Designing a minibinder against a CBM6 domain-containing protein

The target is a CBM6 domain-containing protein: MLNAINVTEQTVNAAQNVIFGATRVRSRRCGCQSGWLNHIEGSGLFTLTNRGNQPMAVEIAYNANITAAAAGATAMAIRINGEAVGGTEMDYTVATANVYQNVSASTIIPVPAGTSLTVSVGNVSAGAVLVKDANIIIKKLA

The starting minibinder is: MSFEEFFTPEEMREMMRIFEEFKRRGVPGRLGISFDANGMPILSSPVVNINGSPENFRKMRRFYERLKRIYLRAFRRAARRS

A model of the two together, with the target as the first chain:
């Protein structure tokens, strides 16, 4: 399990990803390490690598407070290999500029045996989104 | 790449009851299963525009956890066959 956060406000431009900074939790077994999850601190990308012979089920949970500098539609989504996962879109229509609302999404995805994929959280709306208190949790369920 | 190719008829019945109850309760958010390019299911639950309401988050979480249990049962069954 990994938990990464960025409590500071960031501007996420159209099509760009949320940046996570500090890793709060990375679960490890004593005397061994899992190579299935990699994240470079300060990046927006998490790499999942399944070196096994069976598929993995991975849960991704995201929450943040979002707004925009102008009234209008905003949307975020969890992305796999740069493509938004259908059903993870988090829509918030900003009525008053700079008024934050909490958004969240959880998803469970398969990772086929012998493959890698990247996870990110992206702005899928036309305008820039202001994001603070970004929090992501990634854990293997099976 | 459909529900009946991955879930048993009993699991499909359980899931349909969950979806119908979710719709009836008017919980803000979405709850769904889609399929990736390999035909494997993806479970998703966005919660949006809650205005910081923990009650709406908890309602959505309860439905998500019920579906997650069914999802994992089916996933583990499929993995044993591969």
């Amino acid at each position: 399990m990994l938990n990464a956060i960025n409590v500071t406000e960031q501007t996420v431009n159209a099509a760009q990803n949320v940046i996570f900074g500090a890793t709060r939790v990375r679960s490890r077994r004593c005397g061994c390490q899992s190579g299935w999850l990699n994240h470079i601190e300060g990046s927006g990308l998490f790499t999942l690598t399944n070196r096994g012979n069976q598929p993995m089920a991975v849960e991704i949970a995201y929450n943040a407070n979002i707004t925009a500098a102008a009234a209008g539609a905003t949307a975020m989504a969890i992305r796999i290999n740069g493509e938004a996962v259908g059903g993870t879109e988090m829509d918030y229509t900003v009525a008053t500029a700079n008024v934050y609302q909490n958004v969240s999404a959880s998803t469970i995805i398969p990772v086929p045996a012998g493959t890698s994929l990247t996870v990110s959280v992206g702005n899928v709306s036309a305008g820039a989104v202001l994001v603070k208190d970004a929090n992501i949790i990634i854990k293997k369920l099976a | 790449m459909s529900f009946e190719e991955f879930f048993t008829p009993e699991e499909m019945r359980e899931m349909m009851r969950i979806f119908e109850e979710f719709k009836r309760r008017g919980v803000p958010g979405r709850l769904g299963i889609s399929f990736d390019a390999n035909g494997m299911p993806i479970l998703s639950s966005p919660v949006v525009n809650i205005n910081g309401s923990p009650e709406n988050f908890r309602k959505m979480r309860r439905f998500y956890e019920r579906l997650k249990r069914i999802y994992l049962r089916a996933f583990r069954r499929a993995a044993r066959r591969s």

All structures and binding effects described here are computed predictions, and none is an experimental finding.

Does Y64R+F75L weaken the interaction between the starting design, our first template, and the target? Yes, the predicted interaction weakens greatly, and the template stays. Both positions lie in the binder's second helix. Tyr64 hydrogen-bonds to target Glu59 and rests against Ser106 and Ile108, while binder Phe75 covers the target's Pro55, Met56, Ala57, Pro110 and Ala142. The variant cannot be placed reliably, perhaps because removing both rings sacrifices too much nonpolar contact.

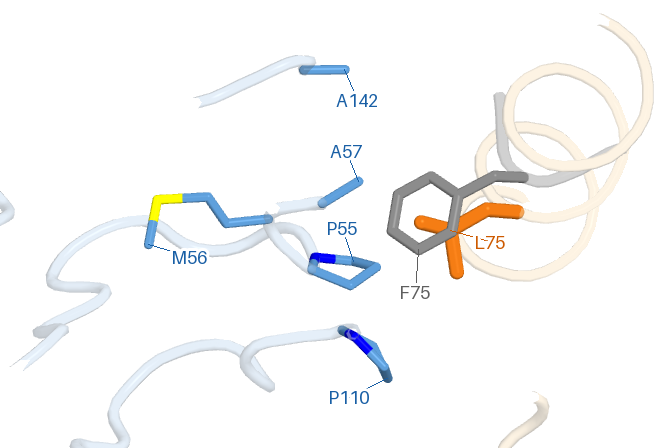
F75L is shown near target Pro55, Ala57 and Pro110, with the old side chain gray, the new one orange and target residues blue. Throughout, dashed lines are the polar contacts of just the one model drawn; the text counts only contacts that most of the models share.

Would R30K+V47F+S53D be considered an affinity-maturing change? Yes, predicted affinity improves, and this variant becomes the template. In the binder's first strand, Lys30 keeps arginine's salt bridge to target Asp91 but drops a hydrogen bond to the Glu89 backbone. In its second strand, Phe47 pairs with the backbone of target Ser104, as valine does. Loop position 53 has no lasting contact either way. Binder Ile42 newly meets target Val85, but these small shifts do not clearly explain the gain.

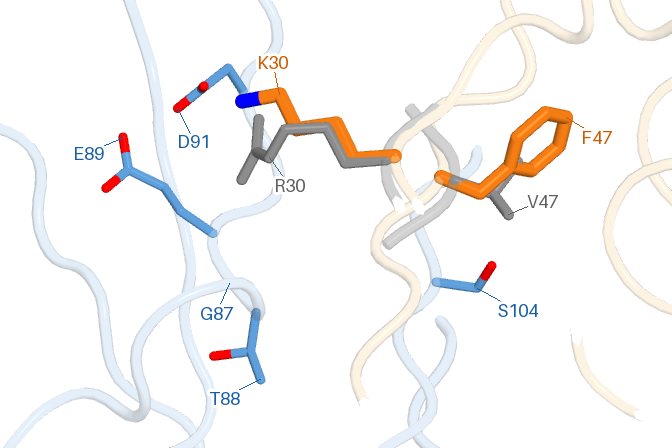
R30K and V47F are shown with target Glu89, Asp91 and Ser104.

Can V48K+N49H be regarded as beneficial for engaging the target? No, it is predicted to be highly detrimental and is set aside. In the loop after the binder's second strand, Val48 nestles against target Met90 and Val103, whereas lysine only grazes Asp91. Binder Asn49 shares a backbone hydrogen bond with target Asn102, which histidine replaces with simple packing. Either the lost hydrophobic contact or the lost backbone bond could be responsible.

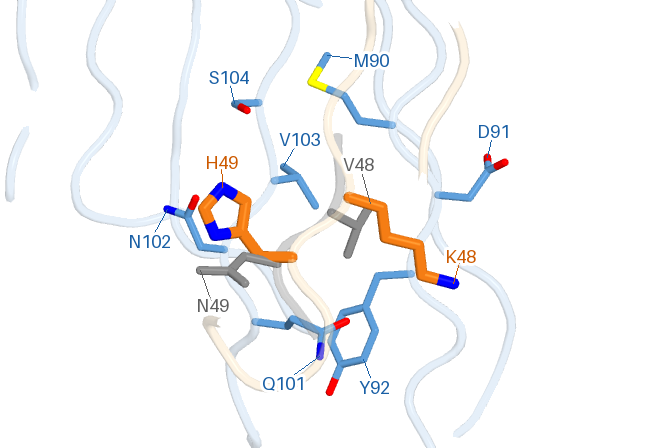
V48K and N49H appear beside target Met90, Asp91, Asn102 and Val103.

How does L43A+N51L+Y71R compare with the template? It is predicted to underperform by a wide margin, with no dependable bound arrangement. In the template, strand residue Leu43 and helix residue Tyr71 both press on target Ile108, while the binder's loop residue Asn51 just brushes target Gln101. Shrinking the leucine and swapping the tyrosine for a charged residue plausibly strips Ile108 of its nonpolar cover.

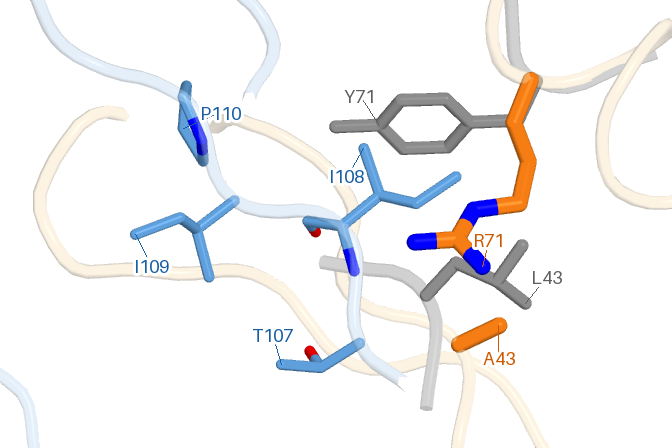
Y71R and L43A are laid onto the template's pose near target Ile108 and Pro110.

Is binding lost with K68R+F75Y? Yes, predicted binding declines steeply, and the template stands. Binder Lys68, in the second helix, forms a salt bridge with target Glu59 and lies along Ile108 and Leu141. Arginine keeps that charge in a bulkier group, while tyrosine adds a hydroxyl to the binder ring covering the largely nonpolar patch around target Ala57. Both mutations look conservative, but the variant's placement is too uncertain to show what goes wrong.

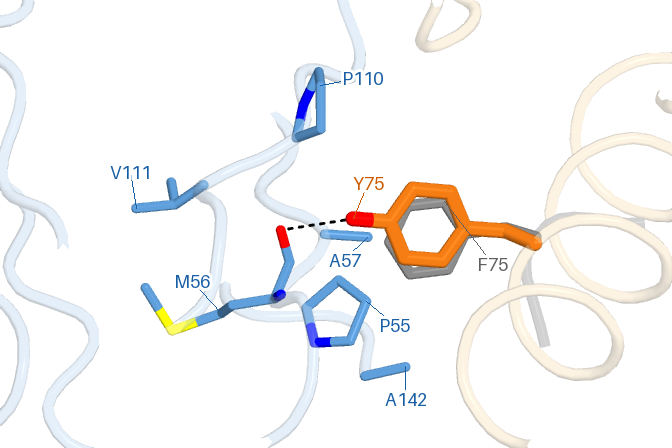
F75Y is shown with target Pro55, Met56, Ala57, Pro110 and Ala142.

Would L72P+A79L+R80H be a gain or a loss for binding? A large predicted loss, so it is not kept. Along the template's second helix, Leu72 contacts target Leu141, Ala79 contacts target Pro55, and Arg80 skims target Gln54. No credible complex emerges for the variant. Proline is a natural suspect, since it lacks the amide hydrogen that a helix needs, although it is not tested alone.

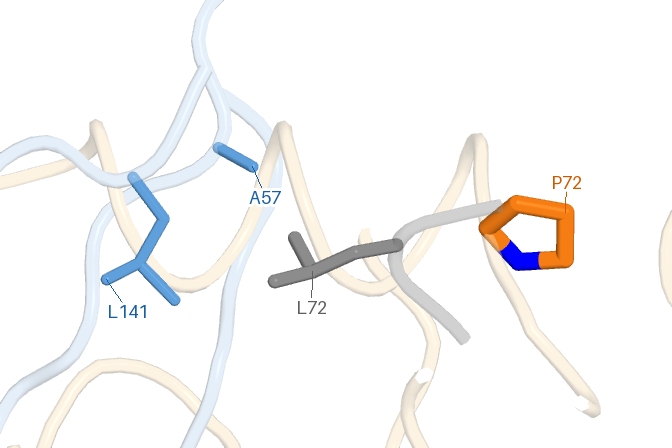
L72P is overlaid on the template's pose beside target Ala57 and Leu141.

Does P41I+Y64F+K68M weaken the interaction? Yes, the modelled interaction is far weaker, and the template is unchanged. Binder Tyr64 and Lys68 both make polar bonds to target Glu59, which neither phenylalanine nor methionine can supply. Binder Pro41 only lightly meets target Ile108 and Pro110, but may shape the second strand. Leaving the glutamate without these partners could be costly, though there is no trustworthy structure to check.

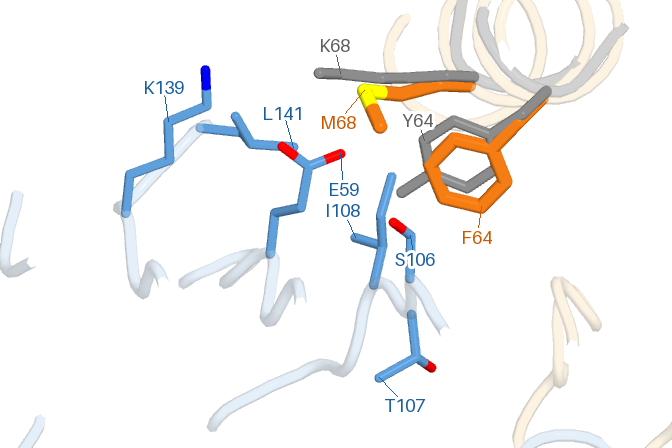
K68M and Y64F are placed on the template's pose with target Glu59, Ile108 and Leu141.

Would P46S+I50P count as affinity maturation? Yes, computed affinity rises, giving a new template. Pro46, in the binder's second strand, lies against target Gly87, Thr88 and Glu89. Serine hydrogen-bonds to the backbones of target Gly87 and Glu89 and touches Thr88 and Ala105. Its amide hydrogen and hydroxyl, both absent from proline, seem well suited to this loop. Binder Lys30 also gains a bond to the target's Glu89 backbone. Position 50 only grazes target Gln101 before and after, although proline might help by stiffening the binder's loop.

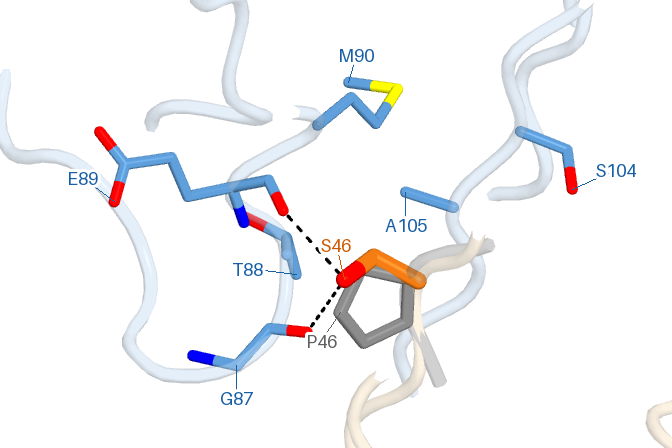
P46S is shown among target Gly87, Thr88, Glu89 and Ala105.

Is F47I+K68R+Y71F beneficial for engaging the target? No, it is predicted to be about neutral, so the template stays. Binder Ile47 retains the backbone pairing with target Ser104, Arg68 retains the salt bridge to target Glu59, and Phe71 still covers target Ile108. Elsewhere, contacts are both gained and lost. Since K68R is tolerated here, suspicion for the earlier K68R+F75Y result shifts toward F75Y, although the background differs.

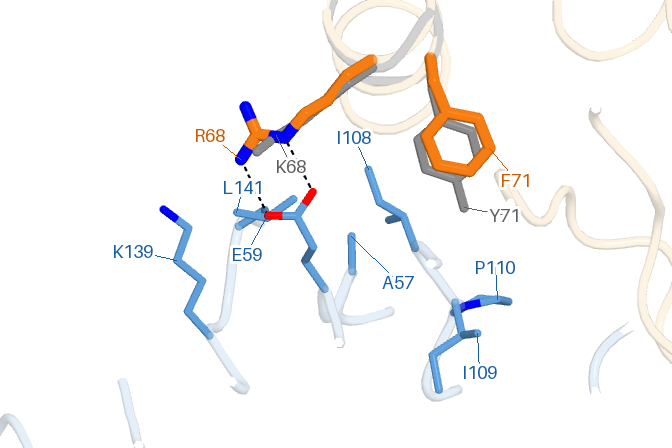
K68R and Y71F appear with target Glu59, Ile108, Lys139 and Leu141.

How does D36E+L43Y+K68Y fare against the template? It is expected to fall far short. Binder Tyr68 still lies on target Ile108 and Leu141 but loses lysine's salt bridge to Glu59. Binder Tyr43 preserves leucine's backbone bonds and contact with target Ile108, yet its neighbor Ser44 loses a hydrogen bond to target Thr107. Position 36, in the first strand, gives up a faint touch on target Pro110. The missing polar bonds may explain the drop, as may crowding by the new rings.

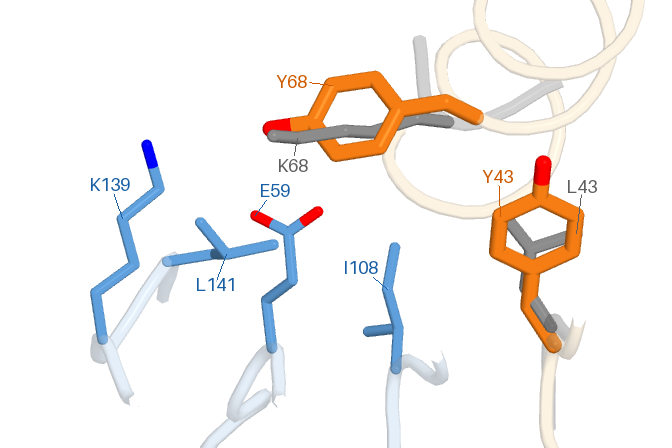
K68Y and L43Y are drawn with target Glu59, Ile108 and Leu141.

Does binding fall off with K68R+F75I+R76Y? Yes, modelled binding declines, and the variant is dropped. Binder Arg68 keeps the bridge to target Glu59, but Ile75 makes no lasting contact with the patch that phenylalanine covers. Next along the helix, Tyr76 exchanges arginine's hydrogen bond to the target's Leu141 backbone for contact with Ala142. Binder Tyr64 and Leu72 also lose touch with target Ile108 and Leu141, respectively, suggesting a less snugly seated helix.

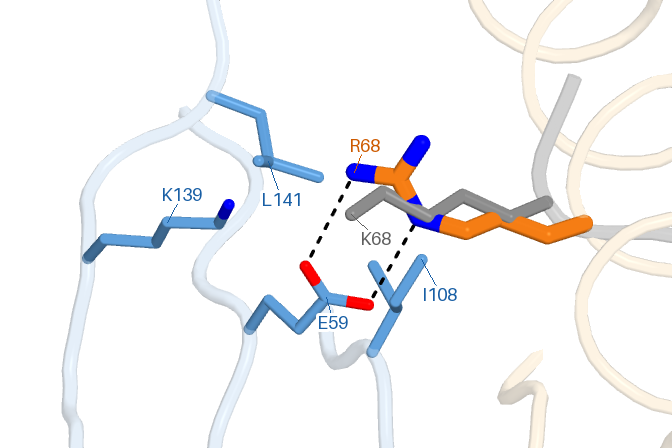
K68R is shown beside target Glu59, Ile108, Lys139 and Leu141.

Is Y71T+L72F a gain or a loss for binding? A predicted loss, which leaves the template in place. Binder Tyr71 leans on target Ile108, whereas the shorter threonine holds no stable contact. Binder Phe72 keeps leucine's contact with target Leu141 and adds Ala142, but binder Phe75 loses that same alanine. The larger residue at 72 apparently redistributes packing without making up for the missing ring at 71.

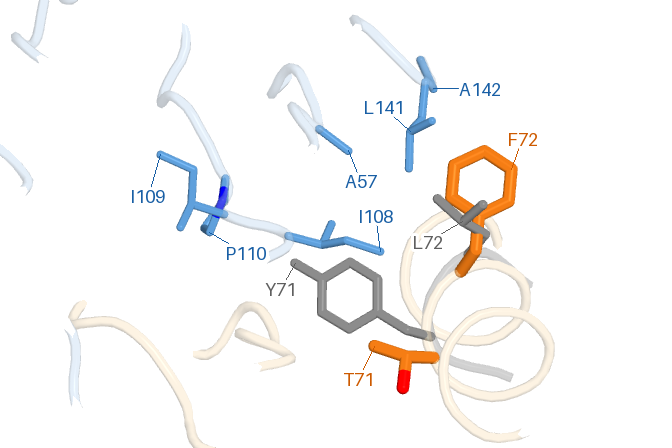
L72F and Y71T appear near target Ile108, Leu141 and Ala142.

Does K30Y+Y64F weaken the interaction? No, the predicted interaction is essentially unaffected, and the template is retained. Binder Tyr30 trades lysine's bonds to target Glu89 and Asp91 for packing against Gly87. Binder Phe64 loses the hydrogen bond to target Glu59 but keeps the ring's contacts and adds Thr107. Meanwhile binder Arg61 forms a salt bridge with that glutamate, which may compensate for the absent hydroxyl.

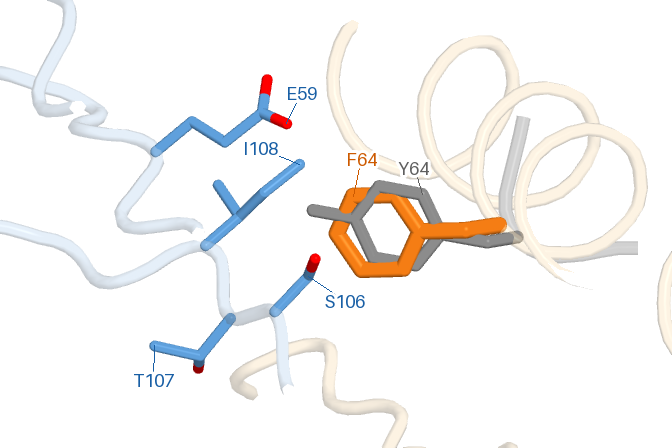
Y64F is shown with target Glu59, Ser106, Thr107 and Ile108.

Would K30Q+Y64Q+F75L mature affinity? No, it severely erodes predicted affinity and is discarded. Binder Gln30 keeps the bond to the target's Glu89 backbone but loses the bridge to Asp91. In the helix, Gln64 scarcely reaches target Ser106, and Leu75 holds only Ala57 of the target patch under phenylalanine. As in the first variant, removing both rings accompanies a large decline, suggesting that their broad surfaces matter.

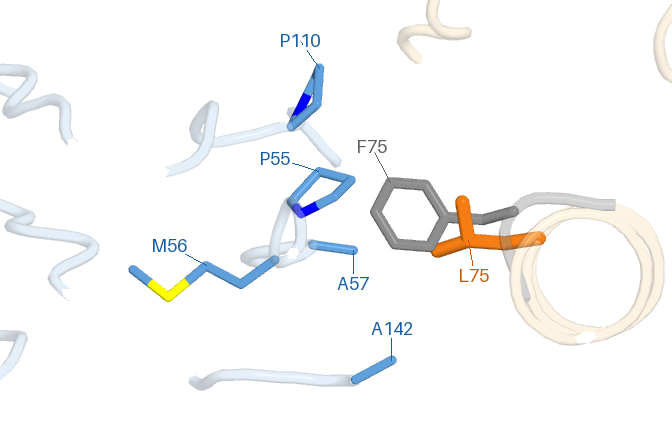
F75L is drawn with target Pro55, Met56, Ala57, Pro110 and Ala142.

Can R25E+E65R+A79L be regarded as beneficial? Yes, it is predicted to improve engagement and becomes the template. Near the end of the binder's second helix, Ala79 touches only target Pro55, while leucine also lies against Gln54 and hydrogen-bonds to it through its own backbone. Elsewhere, binder Val48 picks up target Met90, and binder Asn49 shifts its backbone bond from target Asn102 to Gln101. Leucine's reach is the most visible explanation, but helix positions 25 and 65, which have no persistent target contact, could contribute indirectly.

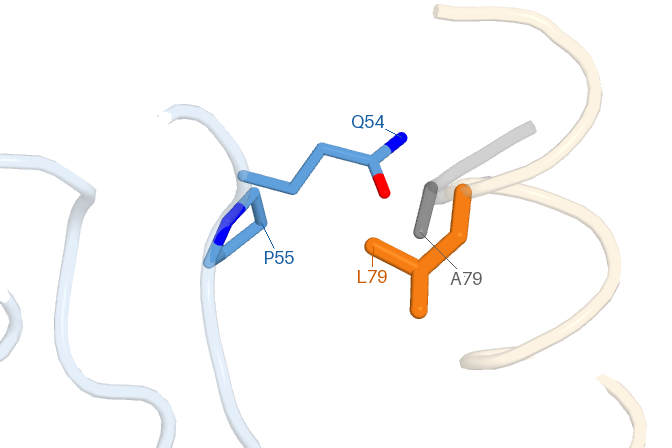
A79L is shown next to target Gln54 and Pro55.

How does M40E+P41M+Y64F measure up to this template? It is predicted to perform much worse and is not adopted. In the binder's second strand, Glu40 puts a charge against target Pro110, where methionine offers a nonpolar surface, and position 41 remains marginal. Binder Phe64 loses both the hydrogen bond and the packing with target Glu59. Because Y64F is tolerated alongside K30Y, the cost may come from the strand mutations, or from losing the hydroxyl with no new partner for the glutamate.

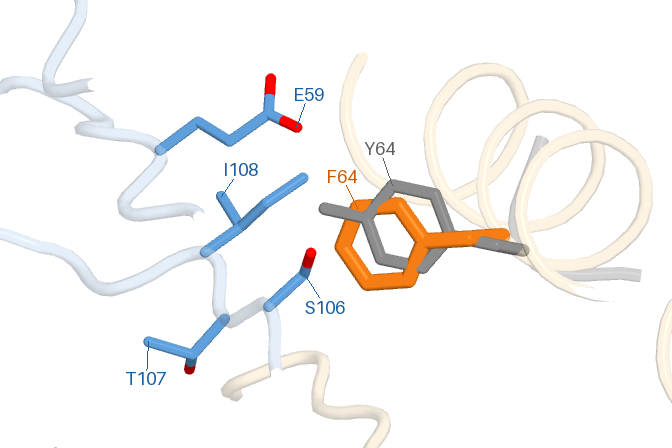
Y64F appears beside target Glu59, Ser106, Thr107 and Ile108.

Is binding lost with L43V+Y71R+S82P? Yes, computed binding falls sharply, and the template remains. Binder Val43 keeps the backbone bonds to target Thr107 and Ile108 but loses leucine's packing on the latter. Binder Arg71 also leaves that isoleucine and merely skims target Pro110. At the binder's tip, proline removes Ser82's hydrogen bond to target Gln54. Backbone pairing seems insufficient without the surrounding side-chain contacts.

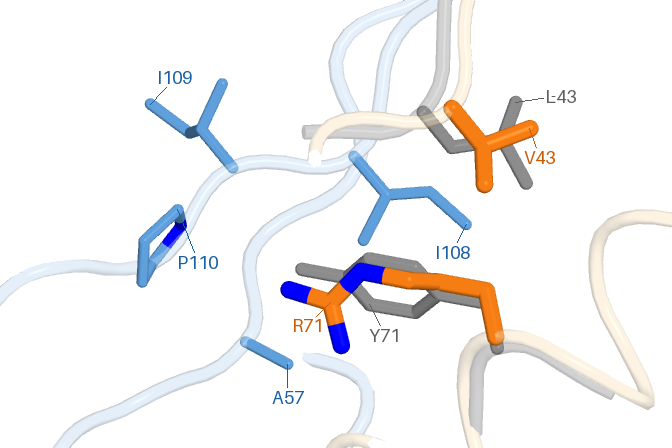
L43V and Y71R are shown with target Ala57, Ile108 and Pro110.

The best design overall carries R30K+V47F+S53D, P46S+I50P and R25E+E65R+A79L, and is predicted to bind far better than the start, with a confidently modelled interface. Its sequence is: MSFEEFFTPEEMREMMRIFEEFKREGVPGKLGISFDANGMPILSSSFVNPNGDPENFRKMRRFYRRLKRIYLRAFRRALRRS

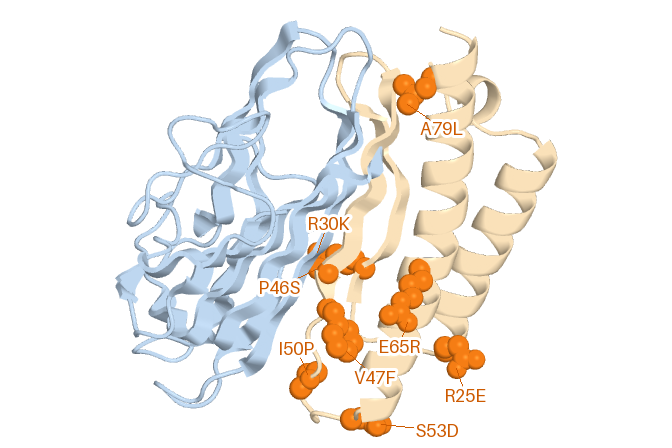
The whole final complex is shown with the target pale blue, the binder pale orange and side chains that differ from the start as orange spheres.

Against this target, the predictions favor a binder strand, positions 43 to 47, that pairs with the backbone of target Ser104 to Ile108. Within it, they favor leucine at 43 and a small hydrogen-bonding serine at 46, while 47 accepts several hydrophobic residues. Nearby, nonpolar Met40 and Val48 suit target Pro110 and Val103, respectively. Binder Lys30 complements target Glu89 and Asp91, though it appears replaceable.

On the binder's second helix, the predictions favor aromatic rings at 64 and 71, a positive charge at 68 facing target Glu59, phenylalanine at 75 over the patch around target Ala57, and leucines at 72 and 79. Because the mutations come in groups, these preferences remain inferences. The predictions argue against shrinking the aromatic residues, putting charges on nonpolar contacts, placing proline within the helix, uncovering target Ile108, or leaving target Glu59 without a polar partner.